# Substitutions in a minibinder against Kosmotoga TsaE

The starting design was an 81-residue minibinder modelled against the tRNA threonylcarbamoyladenosine biosynthesis protein TsaE from Kosmotoga. All structures and binding effects described here were computed, and none was tested by experiment.

Target: MERSDKTFYELGGMNEKAVRHLAFEIAKRLEGGEILLLKGDLGTGKTTFVKALAEGLRIDPDDVRSPTFTIVNTYVGRNLTLLHADLYRLSDPSEVLELDLLGLLGPETVLAVEWPELLAGFIGKNALKIELEYEDEKTRRLKLSGSYKWIERMVKDFFKKERQTKEVK

Starting binder: GYLLIGAEEDENGKNKFTVRYYDPDVENEEELDEDLKELLKKIKKFLEKYPNLKPNSPELRKIFRKITKEIREFLEEKKKQ

Predicted complex (target, then binder):
């Protein structure tokens, strides 16, 4: 049983453009100290999501690489530093604790973690959890949960922006 | 389009539910298919029967999955017409 969060949203039918726009809207709400936990099978788009998030933080998305082998990569944006972790290759909670990811977190940093299962038990309610699932080749289902107060407004803004973006184009 | 279903717990521990659909072929939500709009309203009213389930609980996730399936089936039937 997952621990209860104050919010849960499910977004179905999300194509790549919509997923990128959602990541951009999340980036606009980050204030520092947030933790984003990214769950999903290989190829569902976790790293693509982080690239869009990084772009929203004024980090060149072409600089963002999967940290599967380095475990943690650090990117300095305009106002916030993005810590990008991938725990896929780890198998033991002690390995995660040695990284001290929570100790790297501060008022000017944001932590985004792919394959977060080994870390998630230590965080509890202090994260935005993002689950990506296949629907078909071109669309995903995204599940968002957490307790950050800005989540509801971010989702509302995402829906509004999707309509405005279509009208401009 | 996009289907948004969500629950947010208010200060009294009761859920406020969201059920919305974005159709890229229409200008706004008022222009959605009338049968679809009615279905979404009925679903939101149905969800209000579960004001105390935790938003990310297995129970509410199961309910959301069933609702998502029903809405998707409705949309597919409309395309066949």
């Amino acid at each position: 049983m997952e621990r209860s969060d104050k919010t849960f949203y499910e977004l179905g039918g999300m194509n790549e453009k919509a997923v990128r726009h959602l990541a951009f809207e999340i980036a606009k709400r980050l204030e520092g100290g947030e933790i984003l936990l990214l769950k999903g099978d290989l190829g569902t788009g976790k790293t693509t999501f982080v690239k869009a998030l990084a772009e929203g933080l004024r980090i060149d998305p072409d600089d963002v690489r999967s940290p599967t082998f380095t475990i943690v990569n650090t990117y300095v944006g305009r106002n916030l530093t993005l810590l990008h972790a991938d725990l896929y290759r780890l198998s033991d909670p002690s390995e995660v604790l040695e990284l001290d990811l929570l100790g790297l977190l501060g008022p000017e940093t944001v932590l985004a973690v792919e394959w977060p299962e080994l870390l998630a038990g230590f965080i509890g309610k202090n994260a935005l959890k993002i689950e990506l699932e296949y629907e078909d080749e071109k669309t995903r289902r995204l599940k968002l949960s957490g307790s950050y107060k800005w989540i509801e407004r971010m989702v509302k803004d995402f829906f509004k922006k999707e309509r405005q973006t279509k009208e401009v184009k | 389009g996009y289907l948004l279903i969500g629950a947010e717990e208010d200060e009294n521990g009761k859920n406020k539910f969201t059920v919305r659909y974005y159709d890229p072929d229409v200008e706004n939500e008022e222009e959605l298919d009338e049968d679809l709009k009615e279905l979404l309203k009925k679903i939101k009213k149905f969800l209000e029967k579960y004001p105390n389930l935790k938003p990310n609980s297995p129970e509410l996730r199961k309910i959301f999955r069933k609702i998502t399936k029903e809405i998707r089936e409705f949309l597919e039937e409309k395309k066949k017409q």

The binder's first strand paired with the target through backbone hydrogen bonds, from binder L3, I5, A7 and E9 to target G12, E10, F8 and K6, respectively. Binder Y2, L4, R20 and Y22 rested against a helical surface around target F158 and F159, while binder N56, R61 and F64 gathered around target F8.

Each candidate carried substitutions in the binder and was compared with the reference, the best design up to that point.

## 1. Y2->K/A7->I

Predicted affinity was lower with Y2->K/A7->I. Binder Y2 had packed against target G13, M14, F158 and E162, and A7 had paired with target F8. The candidate could not be placed reliably, so its new contacts and the responsible substitution were unknown.

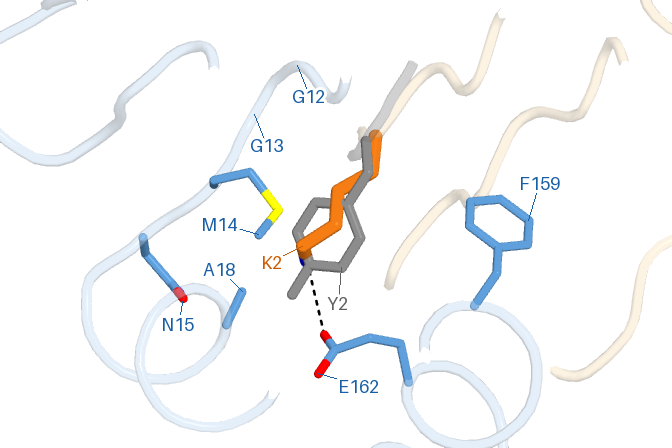
Y2->K near target M14 and E162, with the old side chain gray, the new one orange and target residues blue. In every panel, a dashed line is a polar contact in that particular model; some don't hold up in repeat predictions, and the text doesn't count them.

## 2. Y2->K/E9->D

Y2->K/E9->D left predicted binding about the same. Binder K2 lost contact with target G13 and F158, but packed against M14 and A18 and formed a salt bridge with E162. The shorter D9 kept its backbone bond to target K6 without packing against it. Lysine's tolerance here cast suspicion on A7->I in the previous candidate. The reference was retained.

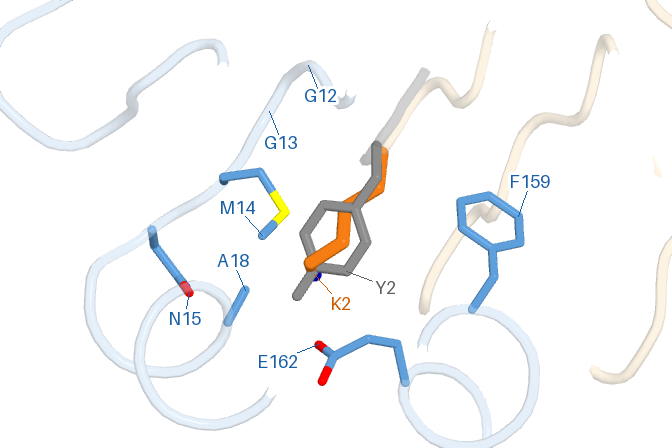
Y2->K with target M14, A18 and E162.

## 3. R61->Y

The modelled interaction got weaker with R61->Y. In the binder's second helix, R61 had packed on target F8 and formed a salt bridge with target E2, despite the like charge of nearby K143. No dependable pose emerged for tyrosine, whose inability to form that bridge may explain the decline.

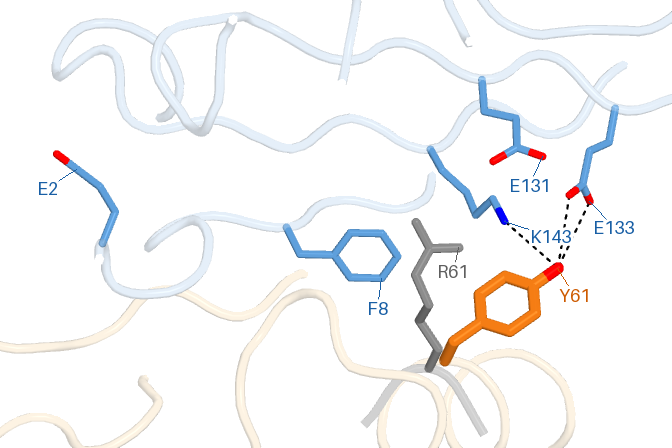
R61->Y among target E2, F8, E131 and K143.

## 4. G1->Y/T18->V

G1->Y/T18->V was expected to hurt binding. The binder's terminal G1 had only grazed target G12 and G13, as had second-strand T18 with target Y9. Such marginal contacts did not explain the result, and the candidate's placement was uncertain.

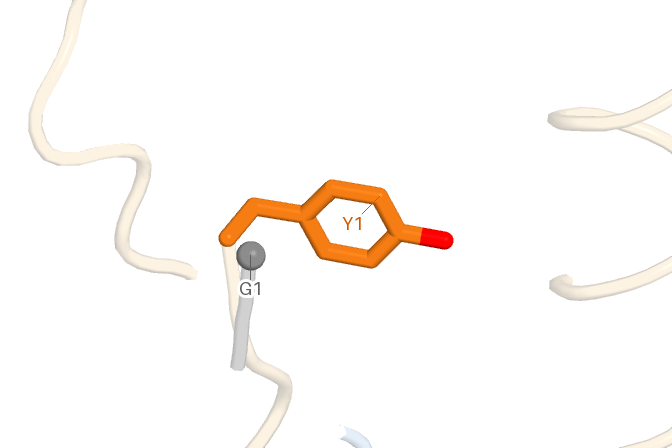
G1->Y laid onto the earlier design's pose, with no target residue close enough to draw.

## 5. E8->R/P55->Q

By the model, E8->R/P55->Q was less likely to bind. Binder E8 had sat against the like-charged target E152, and loop residue P55 against target K6 and T7. Arginine could in principle relieve that repulsion, while losing proline could loosen the loop. Without a trustworthy pose, neither effect could be assessed.

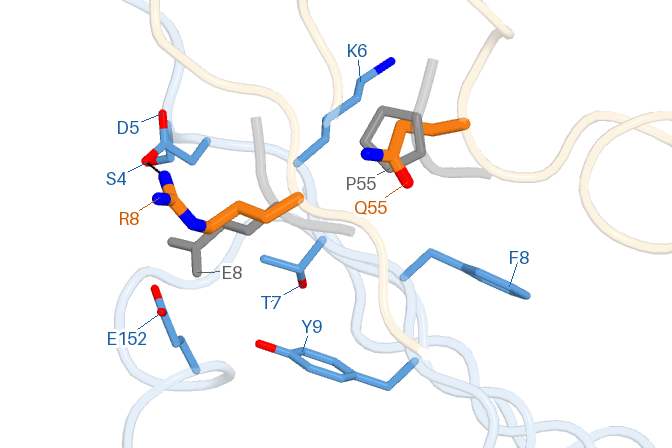
E8->R/P55->Q with target K6, T7, Y9 and E152.

## 6. I5->L

I5->L was predicted to improve binding and became the reference. Both residues made the same backbone hydrogen bond to target E10, so the contacts did not account for the gain. Leucine, which branches farther from the backbone, may have fitted better within the binder.

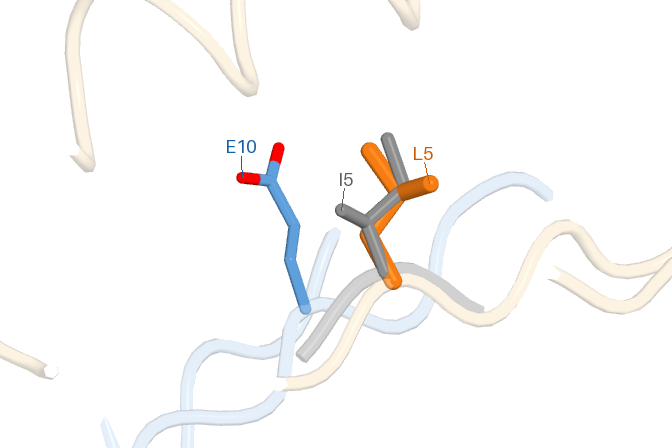
I5->L beside target E10.

## 7. Y2->F/N28->S

Predicted affinity was higher with Y2->F/N28->S, and both substitutions were carried forward. In the reference, binder Y2 had packed on target G13, M14, A18 and E162, hydrogen bonding to the last. F2 gave up that bond and A18 but reached target L11, F158 and F159, a nonpolar patch suited to a ring without a hydroxyl. Loop residue N28 had brushed target R163, whereas S28 made no lasting contact. The new packing was a plausible cause, although it was not tested alone.

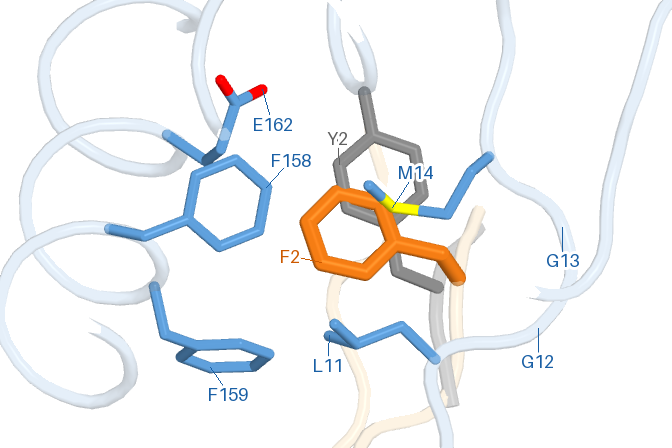
Y2->F against target L11, M14, F158 and F159.

## 8. L4->F/E9->R

L4->F/E9->R made the modelled interaction much weaker, leaving no reliable pose. Binder L4 had nestled among target Y9, L11, V155 and F159, where phenylalanine may have been too bulky. Replacing binder E9 with arginine also introduced a positive charge beside its partner, target K6. Either could have contributed.

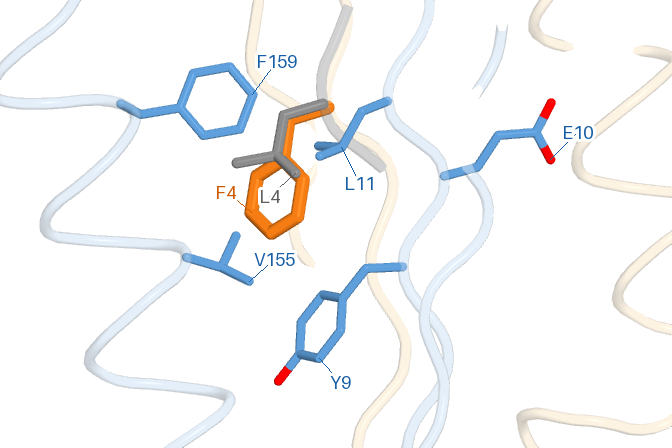
L4->F among target Y9, L11, V155 and F159.

## 9. V26->A

V26->A had little effect on predicted affinity and was not kept. In a binder loop, V26 had scarcely reached target K166. Alanine made a backbone hydrogen bond to it, but an exposed bond competes with water and may add little.

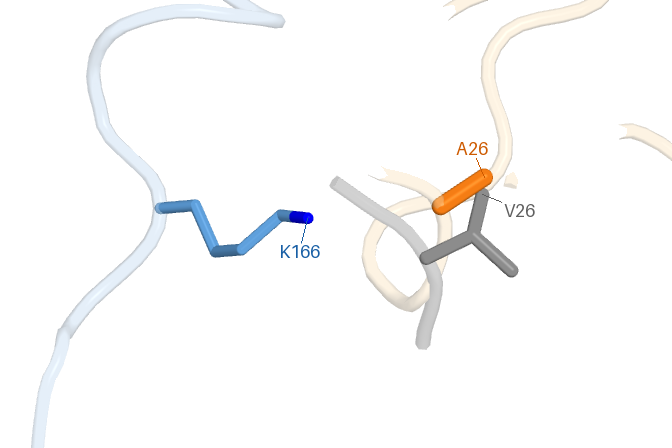
V26->A near target K166.

## 10. K16->A

With K16->A, predicted binding was essentially unchanged, and lysine stayed. Neither side chain held a steady target contact from the binder's second strand. Elsewhere, binder R72 no longer lay near the like-charged target R141, without evident benefit.

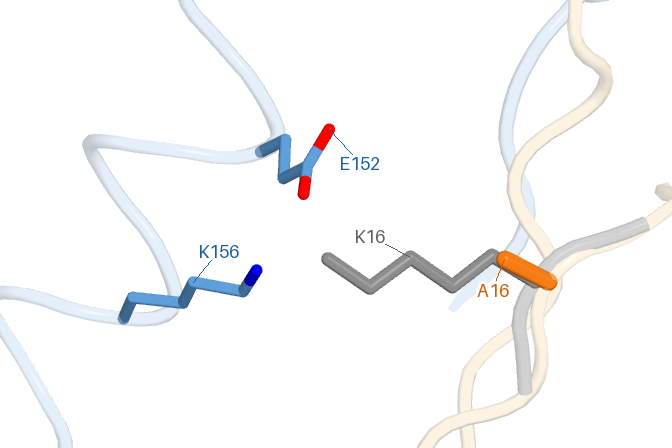
K16->A with target E152 and K156.

## 11. F2->Y/R20->K

F2->Y/R20->K was predicted to impair binding. Binder Y2 lost phenylalanine's contacts with target L11, F158 and F159 and shifted toward A18. K20 packed on target F159 as arginine had, and binder Y21 gained a backbone bond to target R163. The result again suggested an advantage for F2, though R20->K could have contributed.

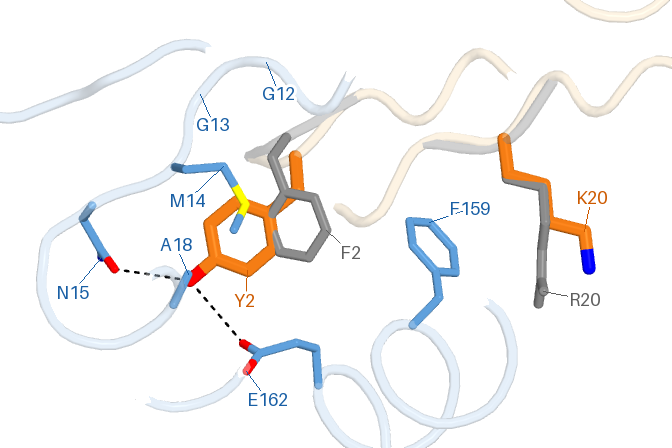
F2->Y with target M14, A18, F159 and E162.

## 12. R20->W/R61->F

Predicted affinity was far lower with R20->W/R61->F. Binder W20 extended its packing from target F159 to K156 and K160. F61 stayed on target F8 but lost the salt bridge that R61 made with target E131 in the reference.

Binder F2 also slipped off target L11, F158 and E162 toward A18, while binder E8 and E9 gained salt bridges to target K156 and R3. The added contacts apparently could not offset the losses, and neither substitution could be blamed alone.

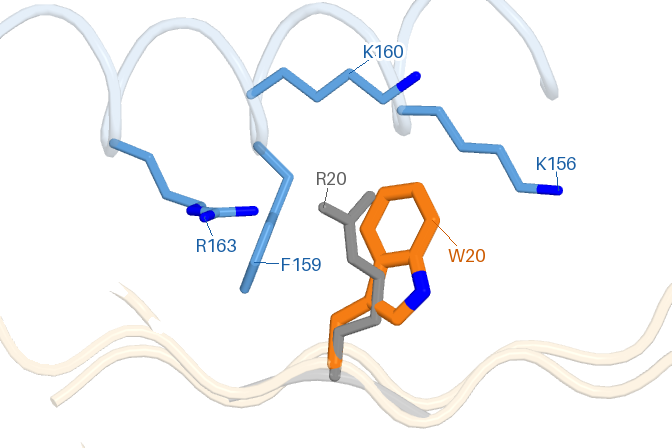
R20->W beside target K156, F159 and K160.

## 13. F2->Y/L4->K

The model made F2->Y/L4->K much less likely to bind and gave it no convincing placement. Binder F2 and L4 had both packed on target L11 and F159. Burying a lysine charge there would probably be costly, but its effect was not separated from that of tyrosine.

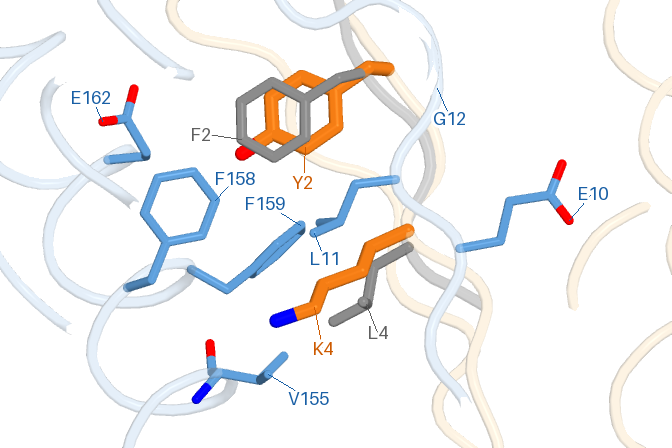
F2->Y/L4->K laid onto the earlier design's pose near target L11, V155, F158 and F159.

## 14. L5->S

L5->S was expected to hurt binding greatly, and its pose was unresolved. Binder L5 had bonded to target E10 through the backbone, which serine could also do in principle. Since isoleucine and leucine both fared better, a substantial nonpolar side chain may have helped hold the binder's strand in position.

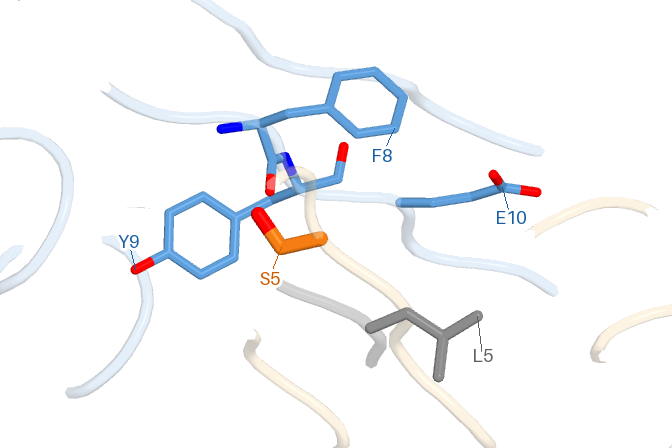
L5->S laid onto the earlier design's pose beside target F8, Y9 and E10.

## 15. E8->V/T68->R

The modelled interaction got stronger with E8->V/T68->R, which became the reference. Binder V8 lost glutamate's contact with target T7 and hydrogen bond to Y9, but still packed on Y9 and E152 without the charge repulsion. In the second helix, T68 had hardly reached target E10 and R141. The longer R68 formed a salt bridge with E10 and packed on R141 despite their like charges.

Binder F2 lost contact with target G13, and both F2 and Y22 with target E162. Better charge matching probably outweighed these losses, though the two substitutions were not tested separately.

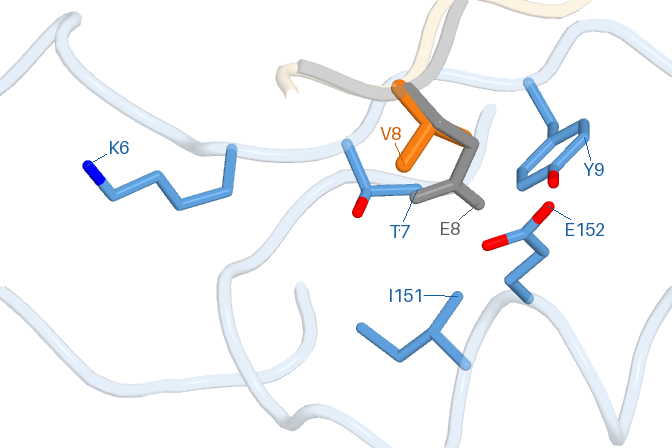
E8->V beside target Y9 and E152.

## What the target favors

The best design combined Y2->F/I5->L/E8->V/N28->S/T68->R. Its predicted binding was far better than that of the start, and its interface was modelled with confidence.

Final binder: GFLLLGAVEDENGKNKFTVRYYDPDVESEEELDEDLKELLKKIKKFLEKYPNLKPNSPELRKIFRKIRKEIREFLEEKKKQ

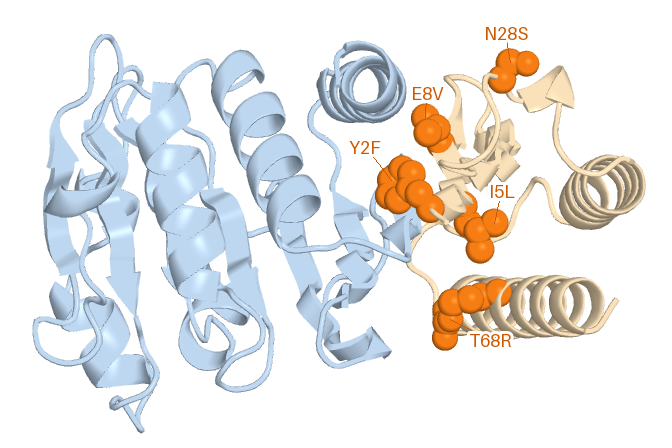
The final complex, with the target pale blue, the binder pale orange and side chains that differ from the start as orange spheres.

The predictions favor a binder strand paired with the target from K6 to G12, with leucine at binder position 5. They favor nonpolar F2 and L4 against the target patch of L11, M14, V155, F158 and F159, flanked by binder R20 and Y22, and an uncharged V8 beside target E152. Binder P55, N56, R61 and F64 enclose target F8.

Around this core, the favored design pairs opposite charges: binder E9 with target K6, R61 with E131, and R68 with E10. Binder K16 also pairs with target E152, although it appeared dispensable earlier.

The predictions argue most directly against serine at binder position 5 and tyrosine at 61. More tentatively, because these came in pairs, they disfavor a bulky or charged residue at 4, isoleucine at 7, arginine at 9, tryptophan at 20 and phenylalanine at 61.